The target was a bacterial ApbE family lipoprotein.

Target sequence: MNNARRFYRSWHKGRFHSFSVGYKETDLWIGVDKTYEEMPEATLQFITRLRQQLEDYIKQNPVFLTSFKPVNDPIAVGIVRKMLDAAELAHVGPMAAVAGAVADQVGSFLSYEFGCREVIVENGGDLFVKVQQPIVVSIFAGNSPLSGRIGLEVPAGNYGICTSSGTVGPSISFGKADAVTMVARSGALADAFATYYGNQIRQPSDVRSILNSPLHPEVDTLLVIIGNTMGTVGKHQLRILEGGGNDESY

Starting minibinder sequence: MRKRRKMSKEELEYNEKMLKEFVKRLLKSLGIDKELDFSGSKVTPTVVEVYIKVKDKNGDPIEIYLFVE

This is the structural model for those sequences.
Amino acid sequence: MNNARRFYRSWHKGRFHSFSVGYKETDLWIGVDKTYEEMPEATLQFITRLRQQLEDYIKQNPVFLTSFKPVNDPIAVGIVRKMLDAAELAHVGPMAAVAGAVADQVGSFLSYEFGCREVIVENGGDLFVKVQQPIVVSIFAGNSPLSGRIGLEVPAGNYGICTSSGTVGPSISFGKADAVTMVARSGALADAFATYYGNQIRQPSDVRSILNSPLHPEVDTLLVIIGNTMGTVGKHQLRILEGGGNDESY
Amino acid sequence: MRKRRKMSKEELEYNEKMLKEFVKRLLKSLGIDKELDFSGSKVTPTVVEVYIKVKDKNGDPIEIYLFVE
Repeated sequence: MNNARRFYRSWHKGRFHSFSVGYKETDLWIGVDKTYEEMPEATLQFITRLRQQLEDYIKQNPVFLTSFKPVNDPIAVGIVRKMLDAAELAHVGPMAAVAGAVADQVGSFLSYEFGCREVIVENGGDLFVKVQQPIVVSIFAGNSPLSGRIGLEVPAGNYGICTSSGTVGPSISFGKADAVTMVARSGALADAFATYYGNQIRQPSDVRSILNSPLHPEVDTLLVIIGNTMGTVGKHQLRILEGGGNDESY
Repeated sequence: MRKRRKMSKEELEYNEKMLKEFVKRLLKSLGIDKELDFSGSKVTPTVVEVYIKVKDKNGDPIEIYLFVE
């Protein structure tokens, strides 16, 4: 169970109307400022089309699925274009951006087709966020004593907020961090950069080394938890969360 | 690569103070309420680093690095 997912929903209860949409291995939690009766089914149909686009592209371009390095295709469009561009900027393979890119596309769909002013799309640990007031995201870091103790407050705006792990859940990563949390201007970018930085953190001593270097211009905040070690750099305020995640006393 | 800017003396002092206060509060919430040694921290014109290493009740180390640039 992803406690960060449950925790932030609990803190903002009453602010968002929520539903879940699942298709094959994609399972999204969606929070919006207003729901419509047709919204869940329309969202499912949209996700189905997104996945078909990805599957068709992979059939014609198998390297898109398998590469750990950027892939160049100047005529690609849609979600594929977003993934290729994020991967190029972060120096990773395009699939590193997929969960964030799906969240971005669904968030855009809800914003434009249903006029939602506030949208949160959670795809695993990856968030698309469009909000008019601040939110707090809890950092889940598995068995770390810091898991669920740190919140990241982000102000009103449009963001991608991604948390990846080398030790929690299925992962195709060389890193050992329990959590790498990334804030960037899109979910695809946050996802790609979380992989880029996560691959470089193999032991607690790597944290200081990585954070002492200037942040990439696309990265607004980087937070890392590995075991009992935590490090952070960036624009966003940290919060202390009492009670391990579901306590609304924050 | 992001170009780091110089912070004023007032900015550096404020950031260092706020990061240290956050560390104190975080460690207190984890049951660590003792005098903290921040001597490993570094302040330059472009970066404030607050660093702490402490042991919890079980003797396990906790390390925290907070950066503002």

All structures and changes in binding were predicted and scored computationally, not measured in the lab.

The first design applied F22E/I62G/L66I/F67I to the starting binder, which served as the initial reference. Binder F22 had packed on target L238, R239 and I240, and F67 on target L211, N212 and V233, while I62 and L66 made only glancing contact. Predicted affinity was lower. E22 retained only target I240, and I67 lost target N212 but added a backbone hydrogen bond to G234. Removing two aromatic rings from largely nonpolar patches probably cost more than the new contacts supplied.

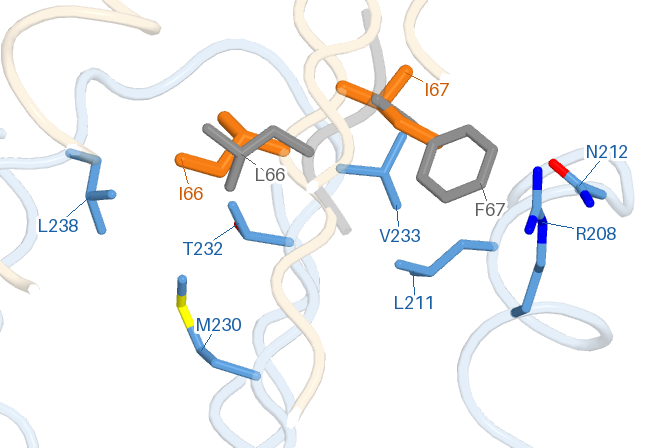
Binder edits F67I and L66I near target L211, V233 and L238, with old side chains gray, new ones orange and target residues blue. Only one of the repeated predictions is pictured each time, with dashes for its possible hydrogen bonds; only those that persist from model to model count as bonds in the text.

The single edit L30Y replaced a helix leucine that rested against target R149. This design underperformed the reference in silico. The tyrosine kept that contact, reached target P145 and L146, and hydrogen-bonded to the P145 backbone, so the contacts did not explain the decline.

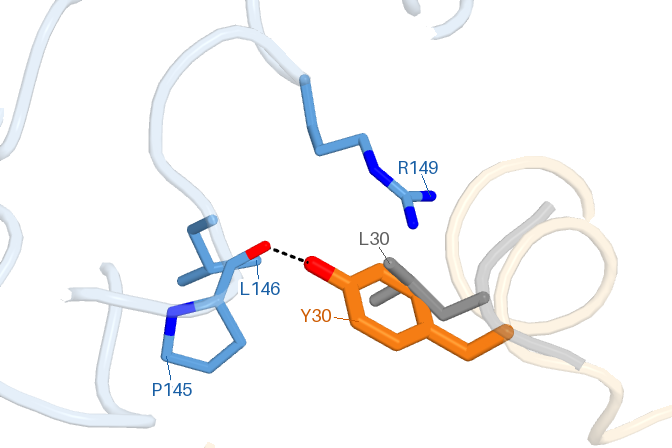
Binder edit L30Y beside target P145, L146 and R149.

In R2Q/L26Y/E63L/F67P, binder R2 had held the target loop around L215, L26 had touched target I150 and I240, and E63 and F67 had paired through their backbones with target N228, M230 and T232. The set was predicted to diminish binding sharply, and the binder could not be placed reliably. Proline lacks an amide hydrogen and may have broken the strand pairing, although its effect was not isolated.

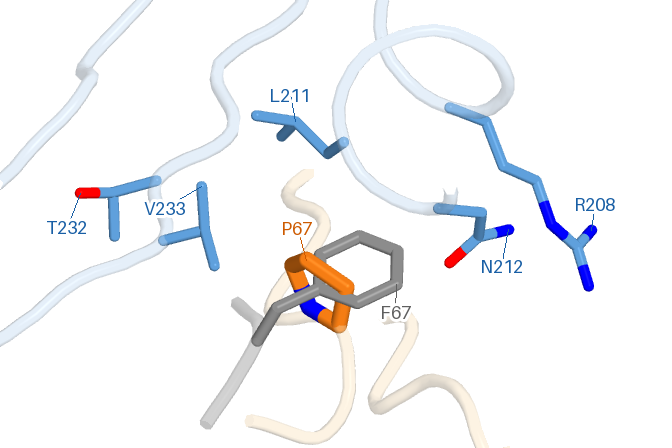
Binder edit F67P with target L211, N212, T232 and V233.

The next design carried M1F/L26E/I62S/E69M. In the reference, M1 lay on target P214, L26 on target I150 and I240, and I62 grazed target N228; E69 touched target V233 and bonded to the L215 backbone. Predicted affinity was higher, and this design became the reference. F1 spread across target P214, L215 and H216, E26 formed a salt bridge with target R149, and M69 packed against target R208, L211, N212 and V233.

The pose also shifted, with the binder's third strand sliding by about two residues. M69 took the former place of F67, which moved onto target V207, R208, L211, M230 and G231. On the binder helix, M18 replaced F22 against target L238 and R239, and Y14 reached target Q237 and R239. Fuller nonpolar coverage around target L211 plausibly helped, but this comparison could not credit any one edit.

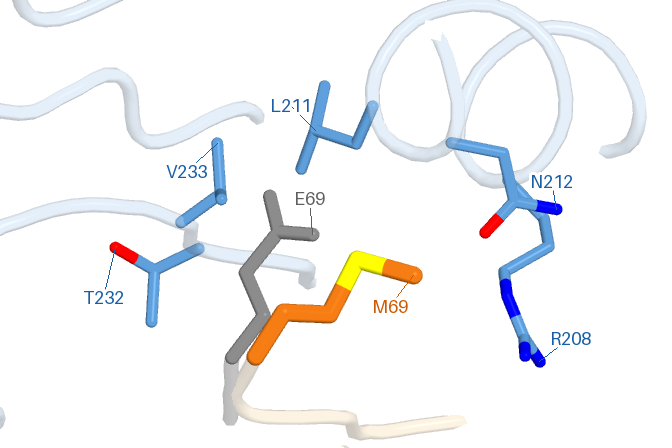
Binder edit E69M near target R208, L211, N212 and V233, with the old binder laid onto the new pose.

F1H/M18L/E49L/F67Y altered the binder's F1, M18 and F67 contacts just described, along with E49, which formed a salt bridge with target R208. The design was far inferior by the score. Neither H1 nor L49 held a stable contact, and Y67 lost its packing on target V207, L211 and M230, whereas L18 kept the methionine's partners. Likely causes included the missing charge pair and a hydroxyl group poorly suited to a hydrophobic site.

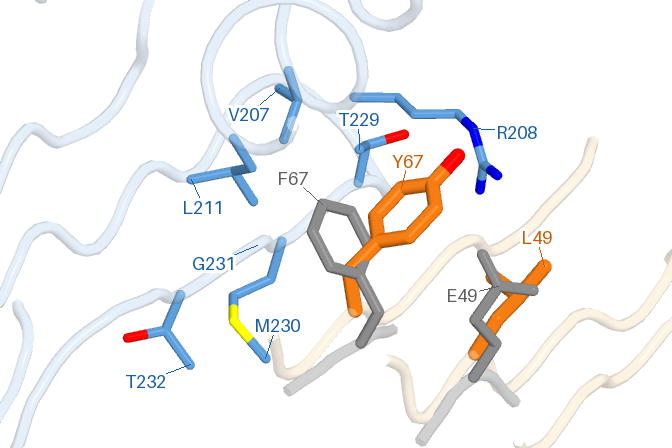
Binder edits F67Y and E49L with target V207, R208, L211 and M230.

Before the edits F1Y/R5K/M18L/I64T, binder F1 sat on the target's P214 loop, R5 skimmed target G234, M18 covered target L238 to I240, and I64 leaned on target N228. Predicted affinity fell steeply. Y1 kept the same packing partners, but L18 no longer reached target R239, and binder Y14 lost target Q237 and R239. A loosened helix contact may have outweighed the new backbone bonds to target N228.

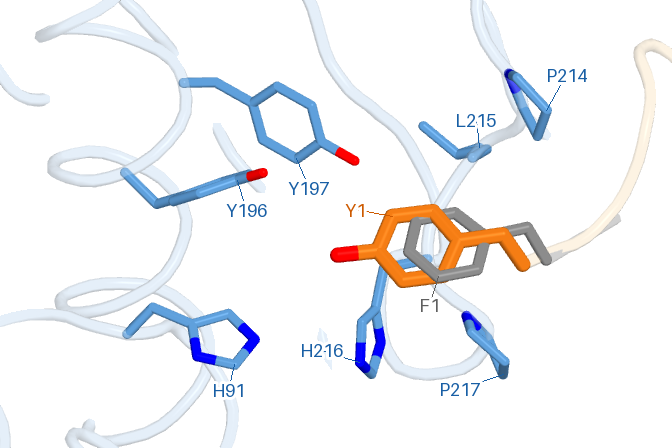
Binder edit F1Y among target Y197, P214, L215 and H216.

Y14M/L19F/E49Y/Y65H changed three polar contacts: binder Y14 had bonded to target R239, and both E49 and Y65 to target R208. Binder L19 had only brushed target M230 and L238. The design underperformed by a wide margin in silico and gave no dependable pose. Replacing the partners of both target arginines at once was a plausible cause.

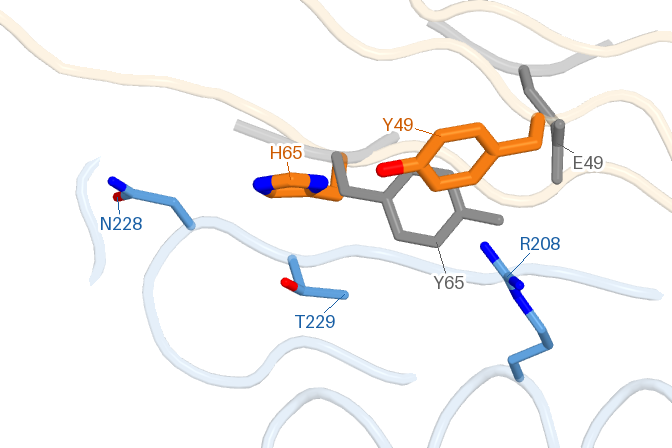
Binder edits Y65H and E49Y near target R208, N228 and T229.

Another design, F1M/R2K/M18Y/L66Y, involved the two binder residues on the target loop around L215, together with M18 on target L238 to I240 and L66 on target M230. Its predicted affinity was much lower, and its placement was uncertain. Methionine at position 1 had been compatible with the starting pose, so crowding by the two tyrosines seemed a likelier, though untested, explanation.

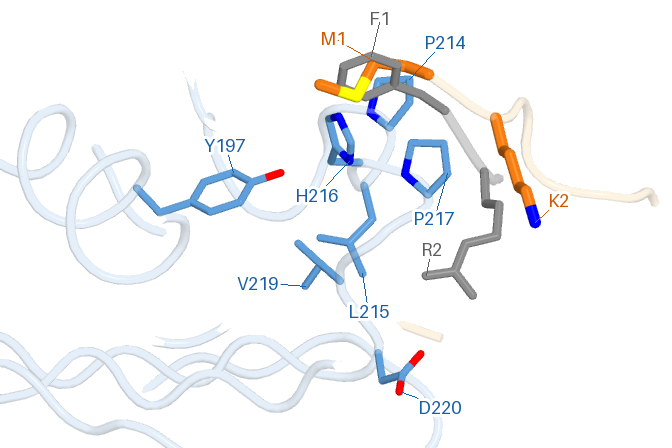
Binder edits R2K and F1M beside target P214, L215, H216 and V219.

S62I restored the starting isoleucine in place of a serine that scarcely met target N228. It outperformed the reference in silico and was carried forward as the new one. I62 itself remained peripheral, while binder R25 gained a salt bridge with target E242 and M69 lost contact with target R208. The benefit may have been indirect, since β-branched isoleucine favors strand structure more than serine does.

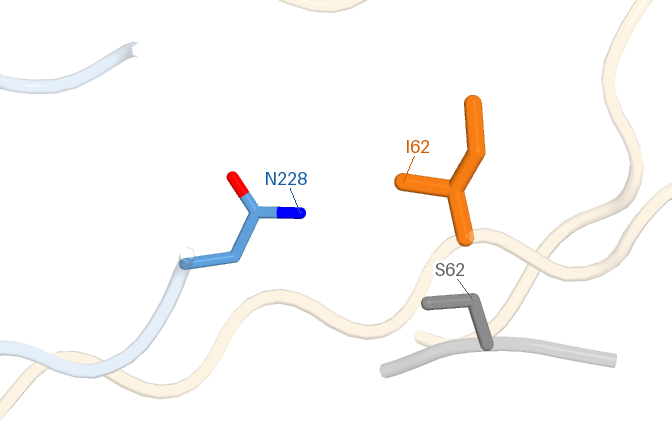
Binder edit S62I next to target N228.

R25Y/L66R/F67L/M69A replaced the binder's partner for target E242 and three strand residues: L66 on target M230, F67 around target V207 and L211, and M69 on target L211, N212 and V233. These edits were predicted to diminish binding greatly. L67 packed only on target L211 and A69 only on V233, and the salt bridges to target E242 and R149 disappeared. Backbone pairing persisted, suggesting that it could not make up for the lost side-chain contacts.

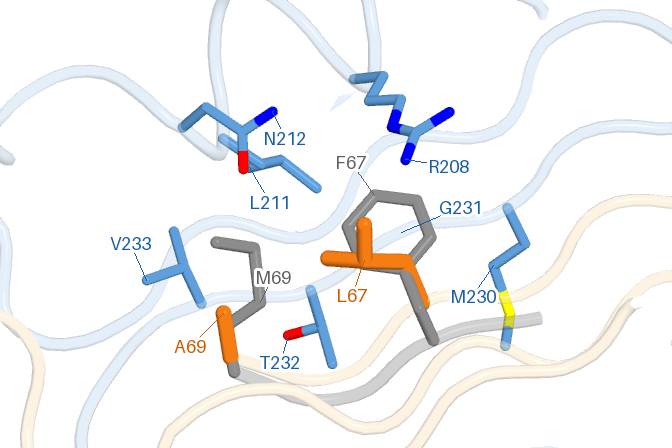
Binder edits F67L and M69A with target L211, N212, M230 and V233.

M69E alone returned the starting glutamate to the position lying against target L211, N212 and V233. By the score, the result was far inferior to the reference. E69 gained a salt bridge with target R208 and a backbone bond to G234, but gave up L211 and N212. This isolated the value of methionine in this background and suggested that covering the target helix mattered more than an extra charge pair.

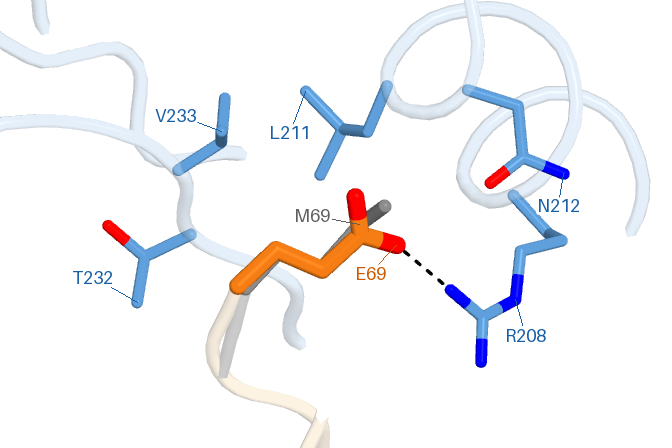
Binder edit M69E near target R208, L211, N212 and V233.

P61A exchanged a binder proline that had no persistent target contact in the reference. Predicted affinity was essentially unchanged, and the edit was not retained. The alanine also stayed clear of the target, which probably explained the tolerance.

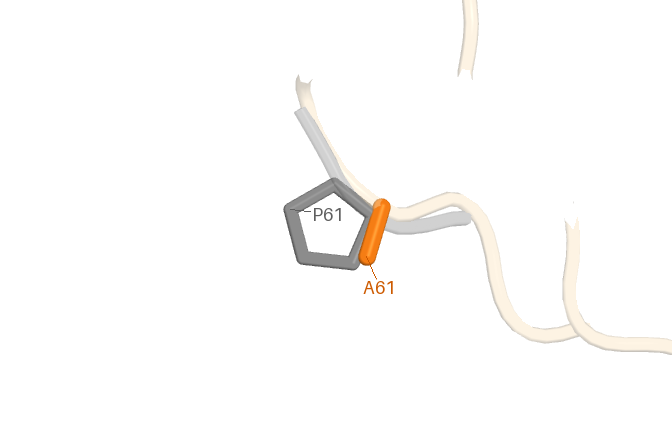
Binder edit P61A, with no target residue close enough to be drawn.

In F1D/V47T/E49N/I64V, the outgoing F1 had packed on target P214 and I64 on target N228, while V47 lay at the edge of target R208 and E49 paired with its charge. Computed affinity was far lower, and no trustworthy pose emerged. As in the earlier design containing F1H and E49L, the terminal phenyl ring and the acidic partner of target R208 were removed together, so either loss could have contributed.

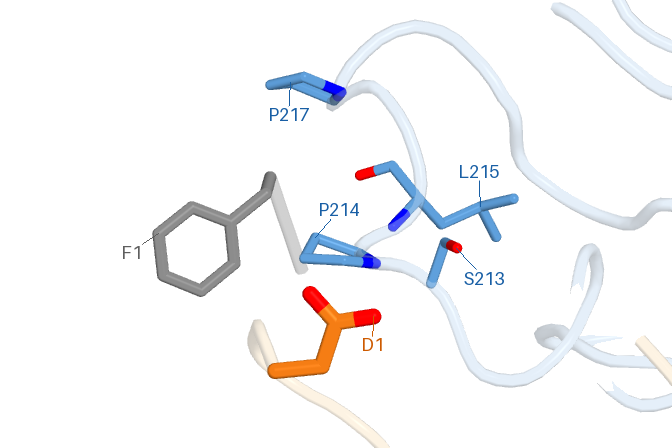
Binder edit F1D near target P214, L215 and P217, with the variant laid onto the reference pose.

F22Y/E26K/E63D/L66N acted on both helix and strand. Binder F22 had contacted target L146, R149 and I240, E26 had paired with target R149, and E63 and L66 had met target N228 and M230, respectively. The design strongly underperformed in silico, leaving no reliable contacts to inspect. Lysine would be expected to repel target R149, and the more polar residues at binder positions 22 and 66 may have weakened packing.

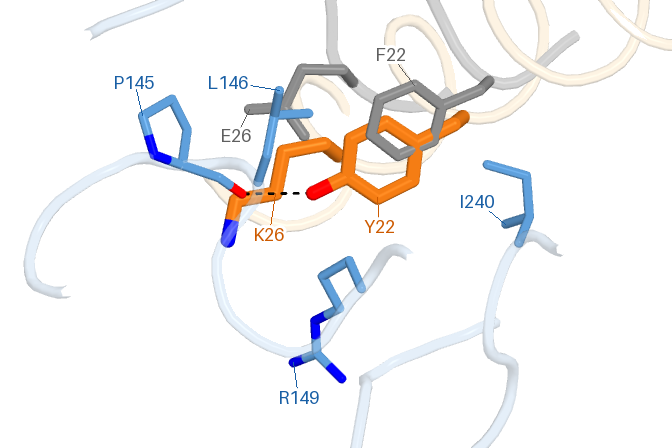
Binder edits F22Y and E26K with target P145, L146, R149 and I240.

R4Y/F22M/E63Y/F67M replaced binder R4 on target V233, E63 at target N228, and the phenylalanines facing target L146 and V207. Predicted affinity was again much lower. M22 traded target L146 and R149 for I150 and L238, M67 lost packing on target V207 and M230, and the salt bridge from binder E26 to target R149 broke. Flexible methionines perhaps filled these sites less well than rigid rings, although the other edits could have shared the blame.

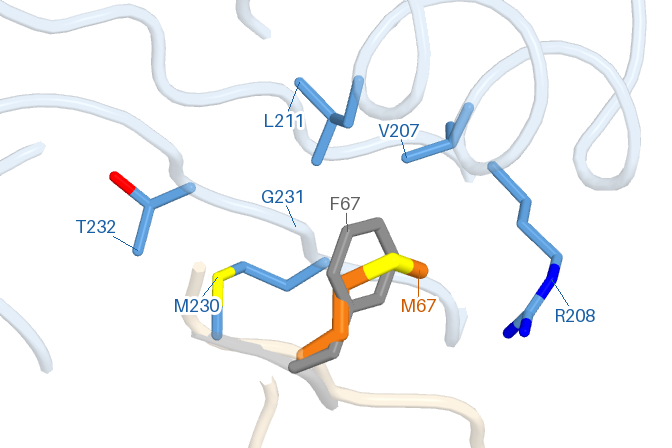
Binder edit F67M among target V207, R208, L211 and M230.

The best design overall was the reference established by S62I. It differed from the start by M1F/L26E/E69M, was superior to it by the score, and had a confidently predicted interface.

Final sequence: FRKRRKMSKEELEYNEKMLKEFVKRELKSLGIDKELDFSGSKVTPTVVEVYIKVKDKNGDPIEIYLFVM

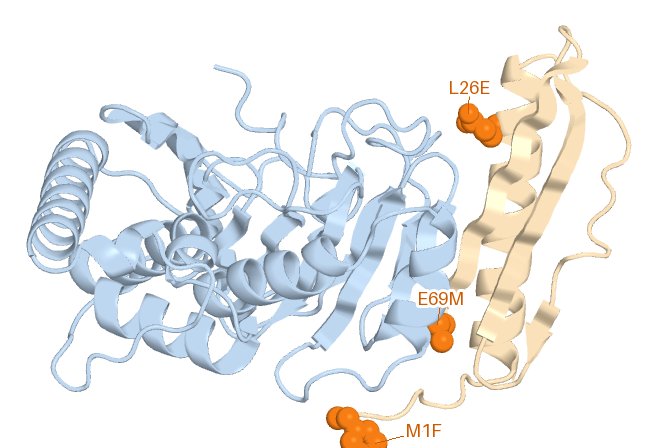
The whole final complex, with the target pale blue, the binder pale orange and the side chains that differ from the start as orange spheres.

Taken together, the predictions favored a binder strand whose residues 65, 67 and 69 paired with the backbone of target N228, M230 and T232 while presenting large hydrophobic side chains to the surface around V207, L211 and V233. Methionine at binder position 69 and isoleucine at the peripheral position 62 had direct support from single edits. Phenylalanine appeared preferable at 67, though it was only replaced alongside other edits. Similarly indirect evidence favored nonpolar binder residues F1 on target P214, M18 and F22 around target I240, and L66 on target M230. Around these, the preferred design matched target R149, R208 and E242 with the opposite charges of binder E26, E49 and R25, and hydrogen-bonded binder Y14 and Y65 to target R239 and R208. The predictions argued against glutamate at 69 in the shifted pose and tyrosine at 30 in the starting one and, less directly, against proline in the paired strand, smaller or more polar residues at the hydrophobic contacts, and removal or reversal of the charges facing the target's arginines.